Design review of an antibody Fv against a Bacillota cupin protein

The target is a cupin type-2 domain-containing protein from Bacillota, possibly one domain of a longer chain. Its site consists mostly of loops, with some strand residues and a short helix near the C-terminus. All structures here are computer models, and every binding effect is predicted from them, not measured.

Target: METFQLADKMVFSDKSLTKKIIYSDNSILVFVLNFKPGQVLPPHTHPGMVTIVQILQGTAIFTVDGKDTQLTSGQGLICQEKEMLSLQNSGDEDLSLYVTLSPGPENKIFAEEI

Starting Fv: VH: QVQLVQSGAEVKKPGASVKVSCKASGYNFTSSNIHWVRQAPGQGLEWIGKIDHKNDNTHFNQKFEDRATLTVDRSTSTVYMELSSLRSEDTAVYYCAKVGLFGLAYWGQGTTVTVSS VL: DIQMTQSPSSLSASVGDRVTITCRTSGNIYIDLAWYQQKPGKAPKLLIYNAAYLQDAVPSRFSGSGSGTDYTLTISSLQPEDFATYYCQHYLEYPFTFGGGTKVEIK

Backbone model:
Amino acid sequence: METFQLADKMVFSDKSLTKKIIYSDNSILVFVLNFKPGQVLPPHTHPGMVTIVQILQGTAIFTVDGKDTQLTSGQGLICQEKEMLSLQNSGDEDLSLYVTLSPGPENKIFAEEI
Amino acid sequence: QVQLVQSGAEVKKPGASVKVSCKASGYNFTSSNIHWVRQAPGQGLEWIGKIDHKNDNTHFNQKFEDRATLTVDRSTSTVYMELSSLRSEDTAVYYCAKVGLFGLAYWGQGTTVTVSS
Amino acid sequence: DIQMTQSPSSLSASVGDRVTITCRTSGNIYIDLAWYQQKPGKAPKLLIYNAAYLQDAVPSRFSGSGSGTDYTLTISSLQPEDFATYYCQHYLEYPFTFGGGTKVEIK
């Protein structure tokens, strides 16, 4: 059994978004993404994986295959492997996301901290 | 500022080994992998492998798997690449590099390794 | 392993020309592709990541496009400082591989 504290993973930087890993193995990857106002995650896909995103705090505009959706704390989305995902912290407050990818990526670049 | 500073040039004979260092600074060393890439004179870029400094996990290009060793000294924030059983075709500039958001955004200055009889 | 086929291997162009370099992959890499510029005696410099996104401080005359297996780097108006060799590289899965390079020479 392993425990973790979200506060330890909610680390922000003026230089870029941050990614802090909670758990990673062949079956699953879980991490927190943190965005100061105006920071963005550029468009990308998650080949071979389903992505689940939950908003821990703040407000984000998600773009999935060109369609914008605004989500805030307590909401989430599910992104399929071929869907093109990007997001932006469009608010004035810090944004934190709880992200789950399953299965775990074969290429571990997704599991590198930022 | 992220910086990767490599050790100096090496001249080696065939059959010897070489160990190149890459000292990292300006970021949380425990949070990222170091990748190694080489470039023979007049040739393109060739990925050698990477090491996860947190747990020492490595992945190599199969071409180098039997001869390359990557190690980490966490106390000095330094990664080492050792290539054994050197041949003349191992003459190259060896780079360490770090992924930014995506892609290899930060590069060491390169270390020239010359293998000659 | 995913092979990267880059063309042309070299080209000559004049200042102000539009230059196009292509990269074709042996398998679908979605958009997990970077472009690098390398000048003689220097380390490669990341220009573009995720096929189309400019790295910080890269001039806007550089652009990238493509998805799947076909990718393009474009320099909209070639400048004297753009004399260099350009490489594509995928990072979908290990091993990472690079294209063979395109040497851009200024006439």
């Amino acid at each position: 059994m392993e425990t973790f504290q979200l506060a330890d993973k909610m680390v922000f930087s003026d230089k870029s978004l941050t990614k802090k890993i909670i758990y990673s193995d062949n079956s699953i990857l879980v991490f927190v993404l943190n965005f100061k106002p105006g920071q963005v995650l550029p468009p990308h896909t998650h080949p071979g994986m389903v992505t689940i995103v939950q908003i821990l705090q703040g407000t984000a505009i998600f773009t999935v295959d060109g369609k914008d959706t605004q989500l805030t704390s307590g909401q989430g989305l599910i992104c399929q492997e071929k869907e093109m995902l990007s997001l932006q912290n469009s608010g004035d407050e810090d944004l934190s996301l709880y992200v789950t990818l399953s299965p775990g990526p074969e290429n571990k670049i997704f599991a590198e901290e930022i | 500022q992220v910086q990767l500073v490599q050790s100096g040039a090496e001249v080696k004979k065939p059959g010897a080994s070489v160990k190149v260092s890459c000292k990292a600074s300006g970021y949380n060393f425990t949070s990222s992998n170091i990748h190694w890439v080489r470039q023979a004179p007049g040739q393109g870029l060739e990925w050698i492998g990477k090491i996860d400094h947190k747990n020492d996990n490595t992945h190599f290009n199969q071409k180098f798997e039997d001869r390359a060793t990557l190690t980490v000294d966490r106390s000095t924030s330094t990664v080492y690449m050792e290539l054994s059983s050197l041949r003349s075709e191992d003459t190259a500039v060896y780079y360490c590099a770090k992924v930014g958001l995506f892609g290899l955004a930060y590069w060491g200055q390169g270390t020239t390794v010359t293998v000659s009889s | 392993d995913i092979q990267m086929t880059q063309s042309p291997s070299s080209l000559s162009a004049s200042v102000g020309d539009r230059v196009t370099i292509t990269c074709r992959t042996s398998g679908n890499i979605y958009i997990d592709l970077a472009w690098y510029q390398q000048k003689p005696g220097k380390a490669p410099k990341l220009l573009i990541y995720n096929a189309a996104y400019l790295q910080d401080a890269v001039p806007s005359r550089f652009s990238g496009s493509g998805s799947g297996t076909d990718y393009t780097l474009t320099i909209s108006s070639l400048q004297p400082e753009d004399f260099a060799t350009y490489y594509c590289q995928h990072y979908l899965e290990y091993p990472f591989t690079f294209g063979g390079g395109t040497k851009v020479e200024i006439k």

Numbering is sequential along each chain and follows no antibody scheme. Binder residues are marked heavy or light. Each round edits the parent sequence, meaning the best design so far.

Round 1. Heavy p.Ser32Arg replaces a CDR-H1 serine that only grazes target Glu112. The predicted verdict is detrimental. The variant cannot be placed confidently on the target. Arginine complements glutamate in charge but may be too long for this spot.

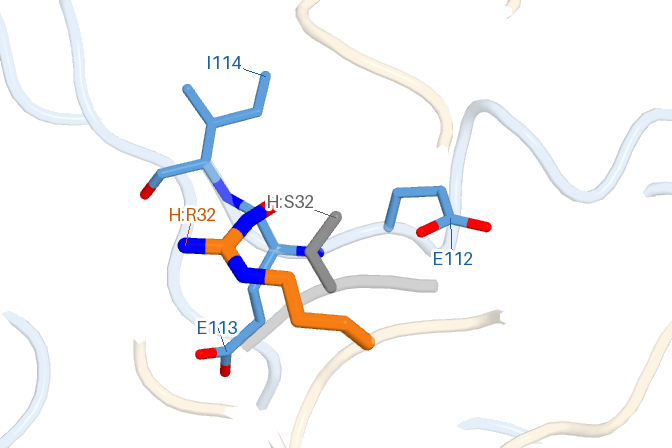
Heavy p.Ser32Arg near Glu112 and Glu113, with the old side chain gray, the new one orange and target residues blue. These views use one predicted model apiece and draw its polar contacts as dashes; the discussion ignores those that don't recur across predictions.

Round 2. Light p.Tyr91Ile alters a CDR-L3 ring resting on target Ile109. It is expected to weaken binding. No reliable pose emerges, perhaps because a short, branched side chain cannot cover Ile109 as a broad ring does.

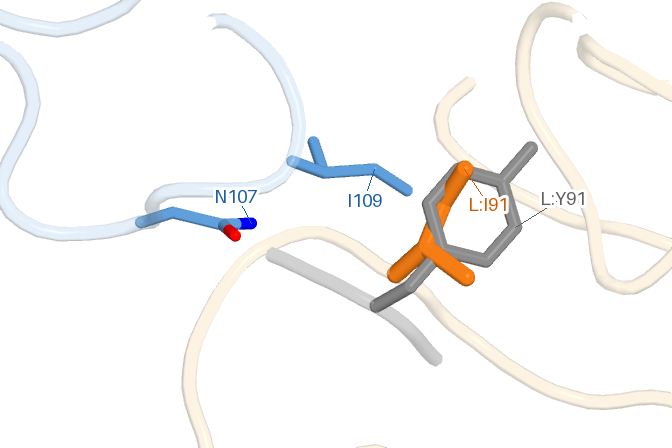
Light p.Tyr91Ile with target Asn107 and Ile109.

Round 3. Heavy p.Phe102Lys changes a CDR-H3 residue lying against target Leu41 and Pro42. For this variant, predicted affinity declines. Its placement is uncertain, and burying a charge against these nonpolar residues is probably costly.

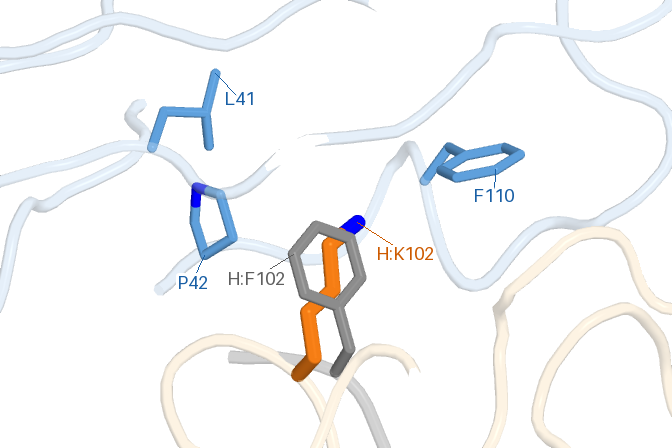
Heavy p.Phe102Lys with target Leu41, Pro42 and Phe110.

Round 4. Heavy p.Leu101Tyr edits the neighboring residue, which contacts target Leu17 and Pro42. If this edit is made, the Fv is predicted to bind worse. The model settles on no dependable arrangement, suggesting that this patch prefers a compact, nonpolar side chain.

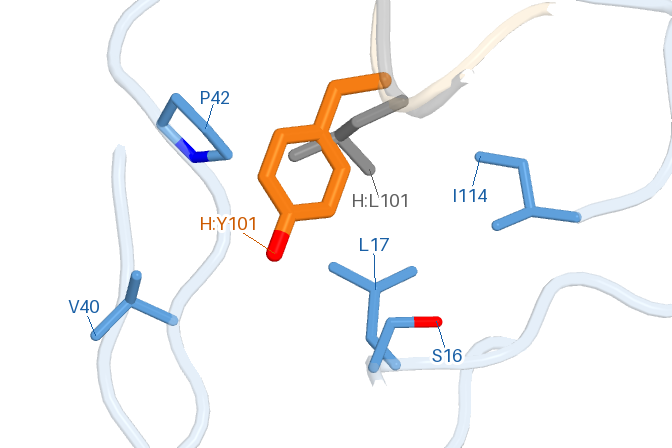
Heavy p.Leu101Tyr with target Leu17, Pro42 and Ile114.

Round 5. Heavy p.Asn57Glu changes a CDR-H2 residue with no steady target contact. Placed in the parent sequence, it shifts predicted binding strongly for the better and is carried forward. Heavy Glu57 forms a salt bridge with target Lys108. Heavy Ser32 gains a hydrogen bond to target Glu112 and light Tyr94 one to the target Lys108 backbone, while heavy Phe102 leaves target Pro42. The charge pair plausibly helps seat the target's C-terminal stretch.

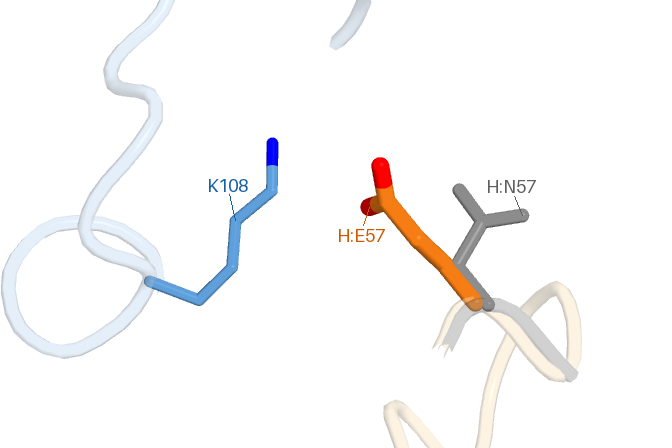
Heavy p.Asn57Glu with target Lys108, the old binder laid onto the new pose.

Round 6. Heavy p.Phe102Trp enlarges the ring that now touches target Leu41 and His44. Against the target, this form is predicted to perform far worse than the parent sequence. It yields no trustworthy pose. The larger indole may be hard to accommodate in these particular surroundings.

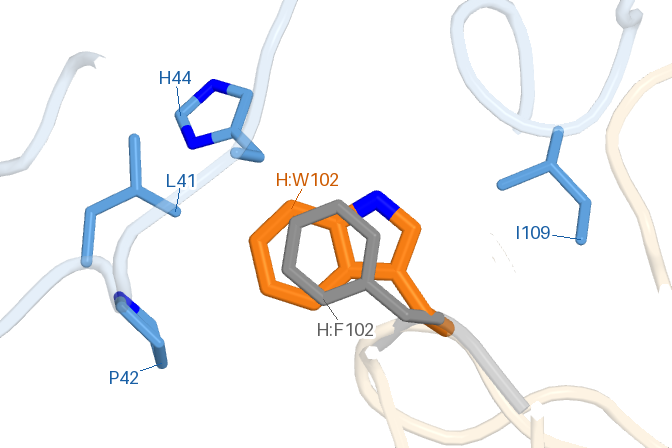
Heavy p.Phe102Trp with target Leu41, Pro42, His44 and Ile109.

Round 7. Light p.Asn50Phe replaces a CDR-L2 residue that hydrogen bonds to the backbone of target Pro43. The computed verdict is strongly detrimental. The complex is not modelled with confidence. A phenyl ring cannot supply that bond and probably crowds the loop.

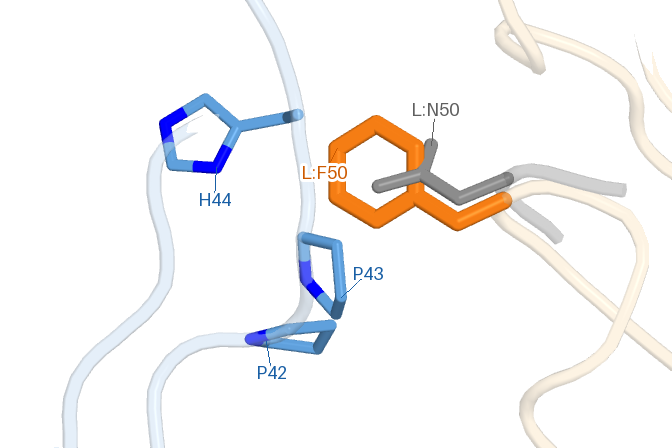
Light p.Asn50Phe with target Pro42, Pro43 and His44.

Round 8. Light p.Phe96Ile alters a CDR-L3 ring in contact with target Asn107 and Ile109. It is expected to weaken binding greatly. The pose becomes unreliable. As at light position 91, hydrophobicity alone seems insufficient without the ring's reach and flat face.

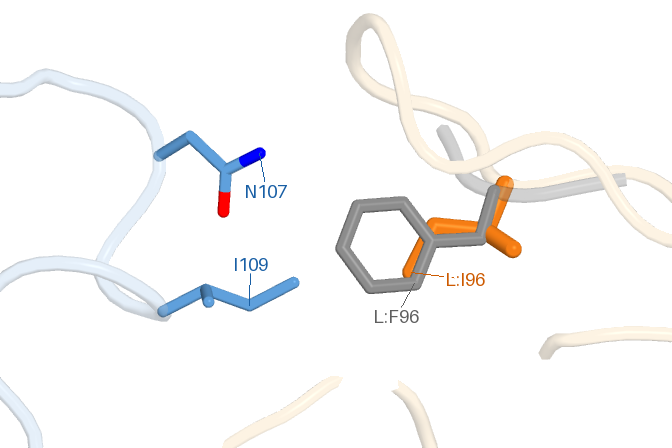
Light p.Phe96Ile with target Asn107 and Ile109, the variant laid onto the earlier design's pose.

Round 9. Heavy p.Ser31Tyr/p.Phe102Trp comes with light p.Tyr49Phe. In the parent sequence, heavy Ser31 touches target Glu113 and shares a backbone hydrogen bond with it, heavy Phe102 meets target Leu41 and His44, and framework residue light Tyr49 rests on target Pro42. For this variant, predicted affinity improves, and all three edits stay.

Heavy Tyr31 keeps the serine's contacts and reaches target Ile21, heavy Trp102 adds target Pro42 and Ile109, and light Phe49 stays on Pro42. Heavy Leu101 gains target Ile114. Wider nonpolar packing may outweigh the loss of a hydrogen bond to target Glu112 and of two salt bridges, heavy Glu57 to target Lys108 and heavy Lys98 to Glu112. Tryptophan alone fares badly in round 6, so its effect appears to depend on the accompanying edits, and none can be credited separately.

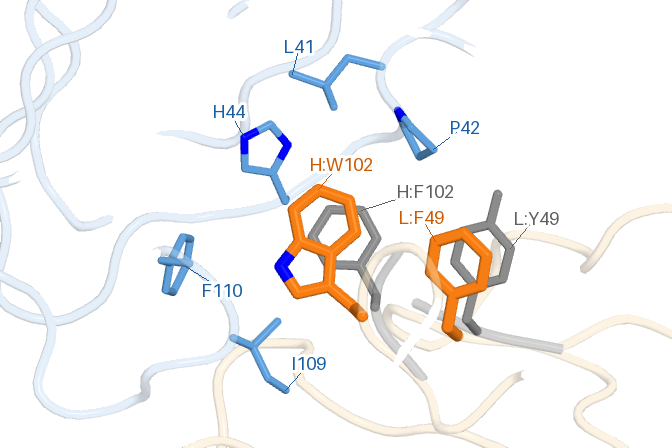
Heavy p.Phe102Trp and light p.Tyr49Phe with target Leu41, Pro42, His44 and Ile109.

Round 10. Light p.Asp32Leu/p.Phe96Leu changes an aspartate that brushes target Thr45 and Pro47, and the ring on target Ile109. With these edits, the Fv is predicted to bind far worse. No convincing pose results. Losing the ring could suffice, given round 8, but the aspartate's share is unknown.

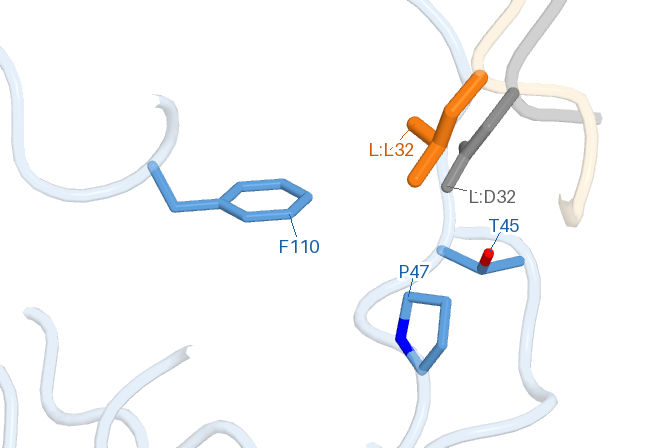
Light p.Asp32Leu with target Thr45, Pro47 and Phe110.

Round 11. Heavy p.Ile34Met, at a position without steady target contact, accompanies light p.Tyr53Thr, whose tyrosine covers target Pro42 and Pro43. Placed in the parent sequence, the pair shifts predicted binding favorably and is kept. Light Thr53 touches only Pro42, and heavy Met34 still makes no steady contact. Heavy Lys98 regains its salt bridge with target Glu112 and heavy Val99 packs against the same residue, while heavy Trp102 releases target Pro42. Better seating of Glu112 may explain the gain, though which edit causes it is unclear.

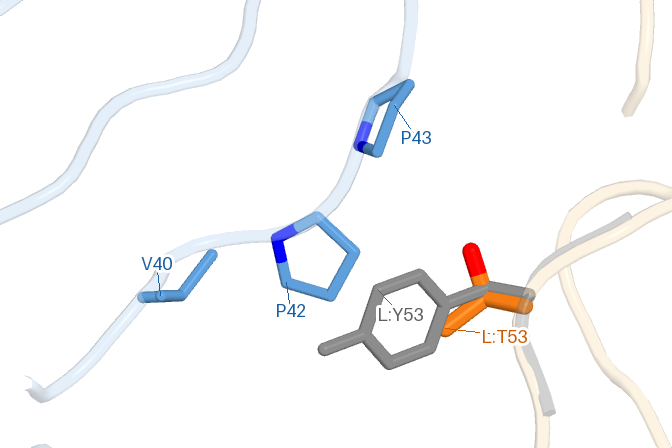
Light p.Tyr53Thr with target Val40, Pro42 and Pro43.

Round 12. Light p.Tyr94Arg replaces a CDR-L3 residue that lies on target Asn107 and hydrogen bonds to the target Lys108 backbone. This form is predicted to perform far worse than the parent sequence. The arginine touches and hydrogen bonds to Asn107, but the Lys108 bond disappears, as do contacts from heavy Val99 to target Glu112, heavy Trp102 to target Ile109 and light Tyr91 to Asn107. The rigid tyrosine probably holds this stretch in position.

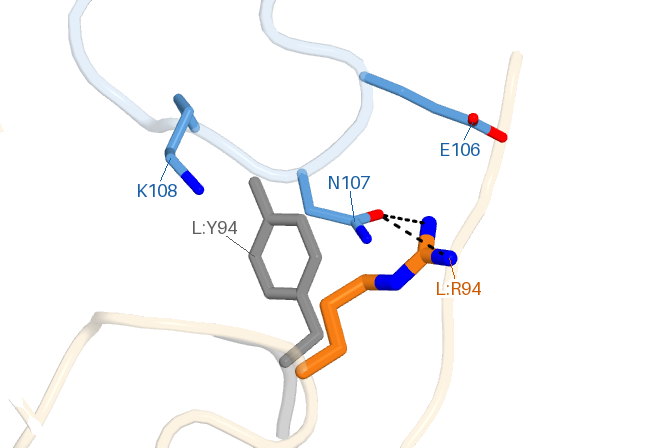
Light p.Tyr94Arg with target Glu106, Asn107 and Lys108.

Round 13. Heavy p.Ser32Thr joins light p.Tyr30Phe/p.Asp32Glu. The serine hydrogen bonds to target Glu112, the tyrosine rests on target Pro47, and the aspartate skims target Thr45 and Pro47. The predicted verdict is strongly detrimental. Heavy Thr32 keeps its bond, both new light residues pack on Pro47, and light Phe30 adds a backbone bond to Thr45. Light Leu92 loses its backbone bond to target Asn107, but the contacts hardly explain so large a drop.

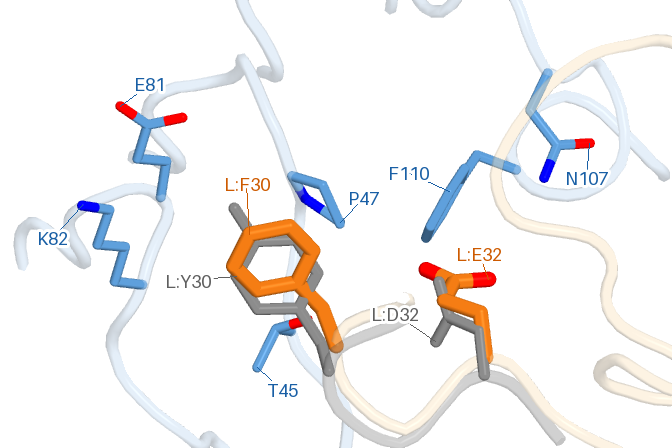
Light p.Tyr30Phe/p.Asp32Glu with target Thr45, Pro47 and Asn107.

Round 14. Heavy p.Asp52Leu changes a CDR-H2 aspartate in marginal contact with target Lys108. It is expected to weaken binding sharply. The leucine finds no steady partner. Despite gains elsewhere, the round 5 hydrogen bonds from heavy Ser32 and light Tyr94 vanish. A negative charge near Lys108 may matter even without close contact.

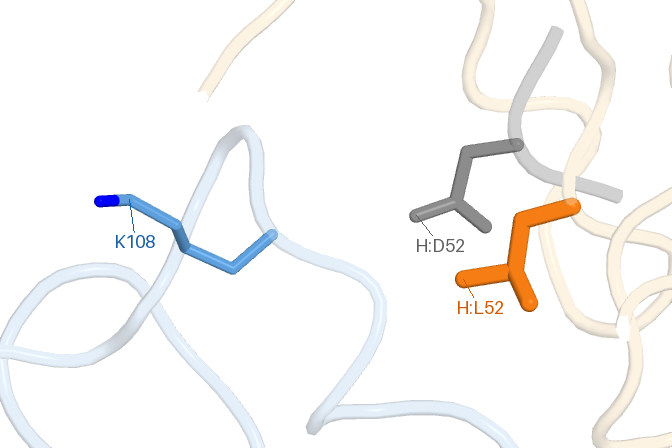
Heavy p.Asp52Leu with target Lys108.

Round 15. Light p.Tyr94Gln revisits the tyrosine that engages target Asn107 and the Lys108 backbone. For this variant, predicted affinity falls steeply. The glutamine merely grazes target Glu106, and light Leu92 loses its bond to target Asn107. Taken with round 12, this suggests that a flexible polar side chain cannot replace the ring and its hydroxyl, whether charged or not.

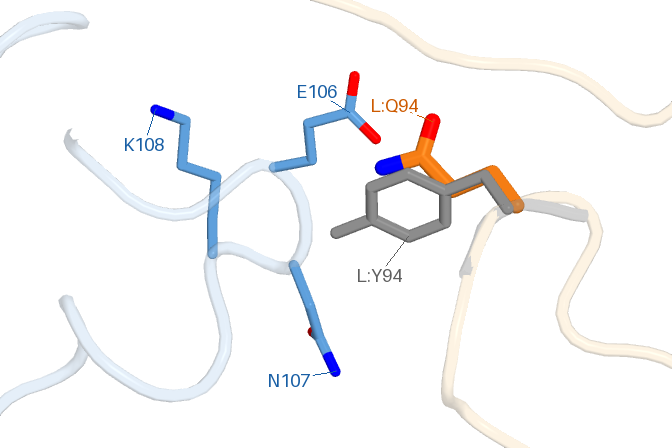
Light p.Tyr94Gln with target Glu106, Asn107 and Lys108.

Round 16. Heavy p.Ser32Arg is combined with light p.Asp32Glu/p.Asn50Tyr. The serine bonds to target Glu112, the aspartate lies at the edge of target Thr45 and Pro47, and the asparagine bonds to the target Pro43 backbone. If these edits are made, predicted binding is far worse. No firm pose is found. Crowding at either hydrogen bond would fit rounds 1 and 7, though the effects cannot be separated.

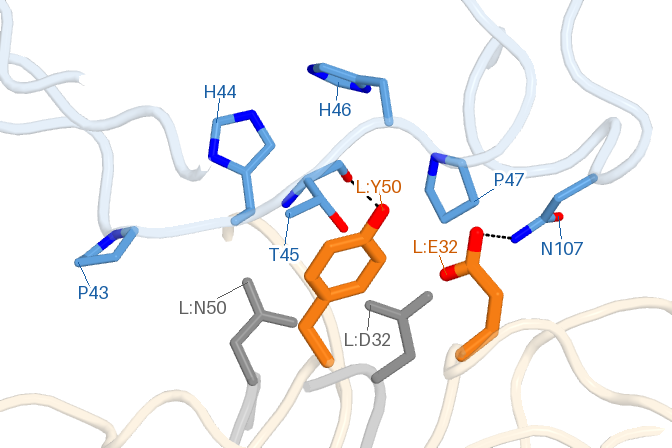
Light p.Asp32Glu/p.Asn50Tyr with target Pro43, His44, Thr45 and Pro47.

Round 17. Heavy p.Leu101Glu and light p.Tyr30His alter a leucine on target Pro42 and Ile114 and a tyrosine on target Pro47. Placed in the parent sequence, they shift predicted binding very unfavorably. The binder's position is left in doubt. A carboxylate on a nonpolar patch is a likely cause, although the histidine may contribute.

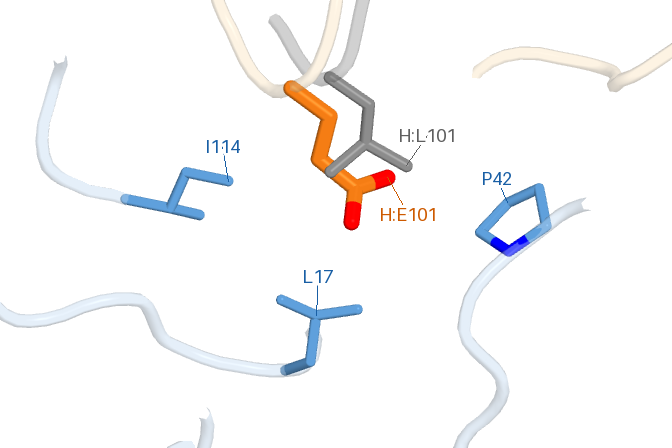
Heavy p.Leu101Glu with target Leu17, Pro42 and Ile114.

Round 18. Heavy p.Asn28Gly comes with light p.Ile31Arg/p.Leu92Ile. The asparagine hydrogen bonds to target Glu113, the isoleucine contacts target Met84, and the leucine touches target Pro47 while its backbone bonds to target Asn107. This form is predicted to perform far worse than the parent sequence. Light Ile92 preserves both contacts, but heavy Gly28 loses Glu113 and light Arg31 scarcely reaches Met84. Either loss could contribute.

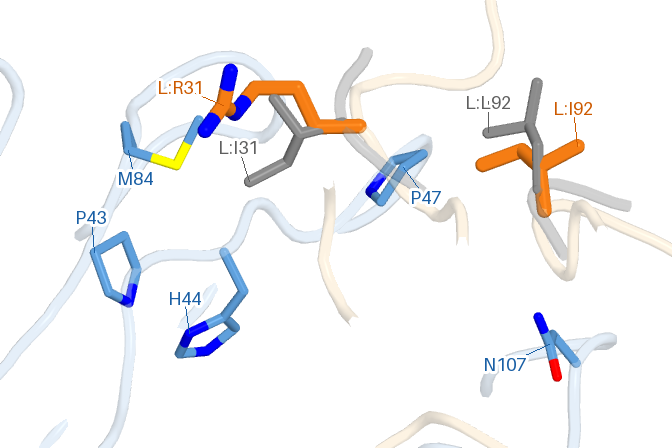
Light p.Ile31Arg/p.Leu92Ile with target Pro43, Pro47, Met84 and Asn107.

The best design comes from round 11 and carries heavy p.Ser31Tyr/p.Ile34Met/p.Asn57Glu/p.Phe102Trp and light p.Tyr49Phe/p.Tyr53Thr. Its interface is modelled confidently, and it is predicted to bind far better than the starting Fv.

Final Fv: VH: QVQLVQSGAEVKKPGASVKVSCKASGYNFTYSNMHWVRQAPGQGLEWIGKIDHKNDETHFNQKFEDRATLTVDRSTSTVYMELSSLRSEDTAVYYCAKVGLWGLAYWGQGTTVTVSS VL: DIQMTQSPSSLSASVGDRVTITCRTSGNIYIDLAWYQQKPGKAPKLLIFNAATLQDAVPSRFSGSGSGTDYTLTISSLQPEDFATYYCQHYLEYPFTFGGGTKVEIK

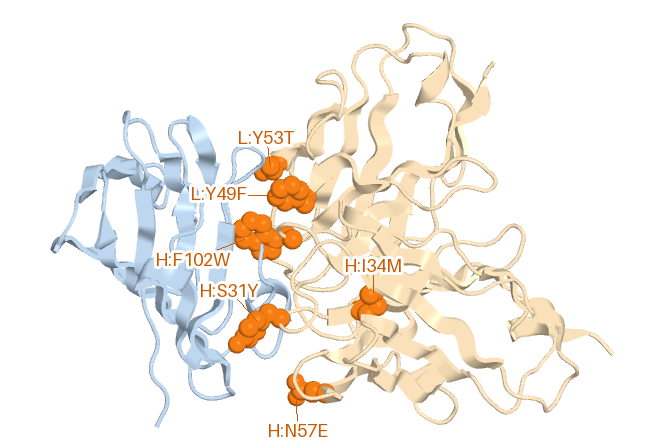
The final complex, with the target pale blue, the binder pale orange and side chains that differ from the start as orange spheres.

The predictions favor a binder that holds both the target's C-terminal stretch and its Leu41 to Pro47 segment. Target Asn107 to Ile109 calls for aromatic rings at light Tyr91, Tyr94 and Phe96. Acidic residues at heavy 52 and 57 are favored near target Lys108, although the Glu57 salt bridge is absent from the final model. Target Glu112 and Glu113 take polar contacts from heavy Asn28, Ser32, Asn33 and Lys98, with heavy Tyr31 extending to target Ile21.

On the other segment, the models favor compact, nonpolar heavy Leu101 on target Pro42, small polar light Asn50 at the target Pro43 backbone, and an aromatic at heavy 102, where tryptophan is favored only alongside the other round 9 edits. They argue against charges at heavy 101 and 102, bulk at heavy 32 and light 50, and removing the CDR-L3 rings.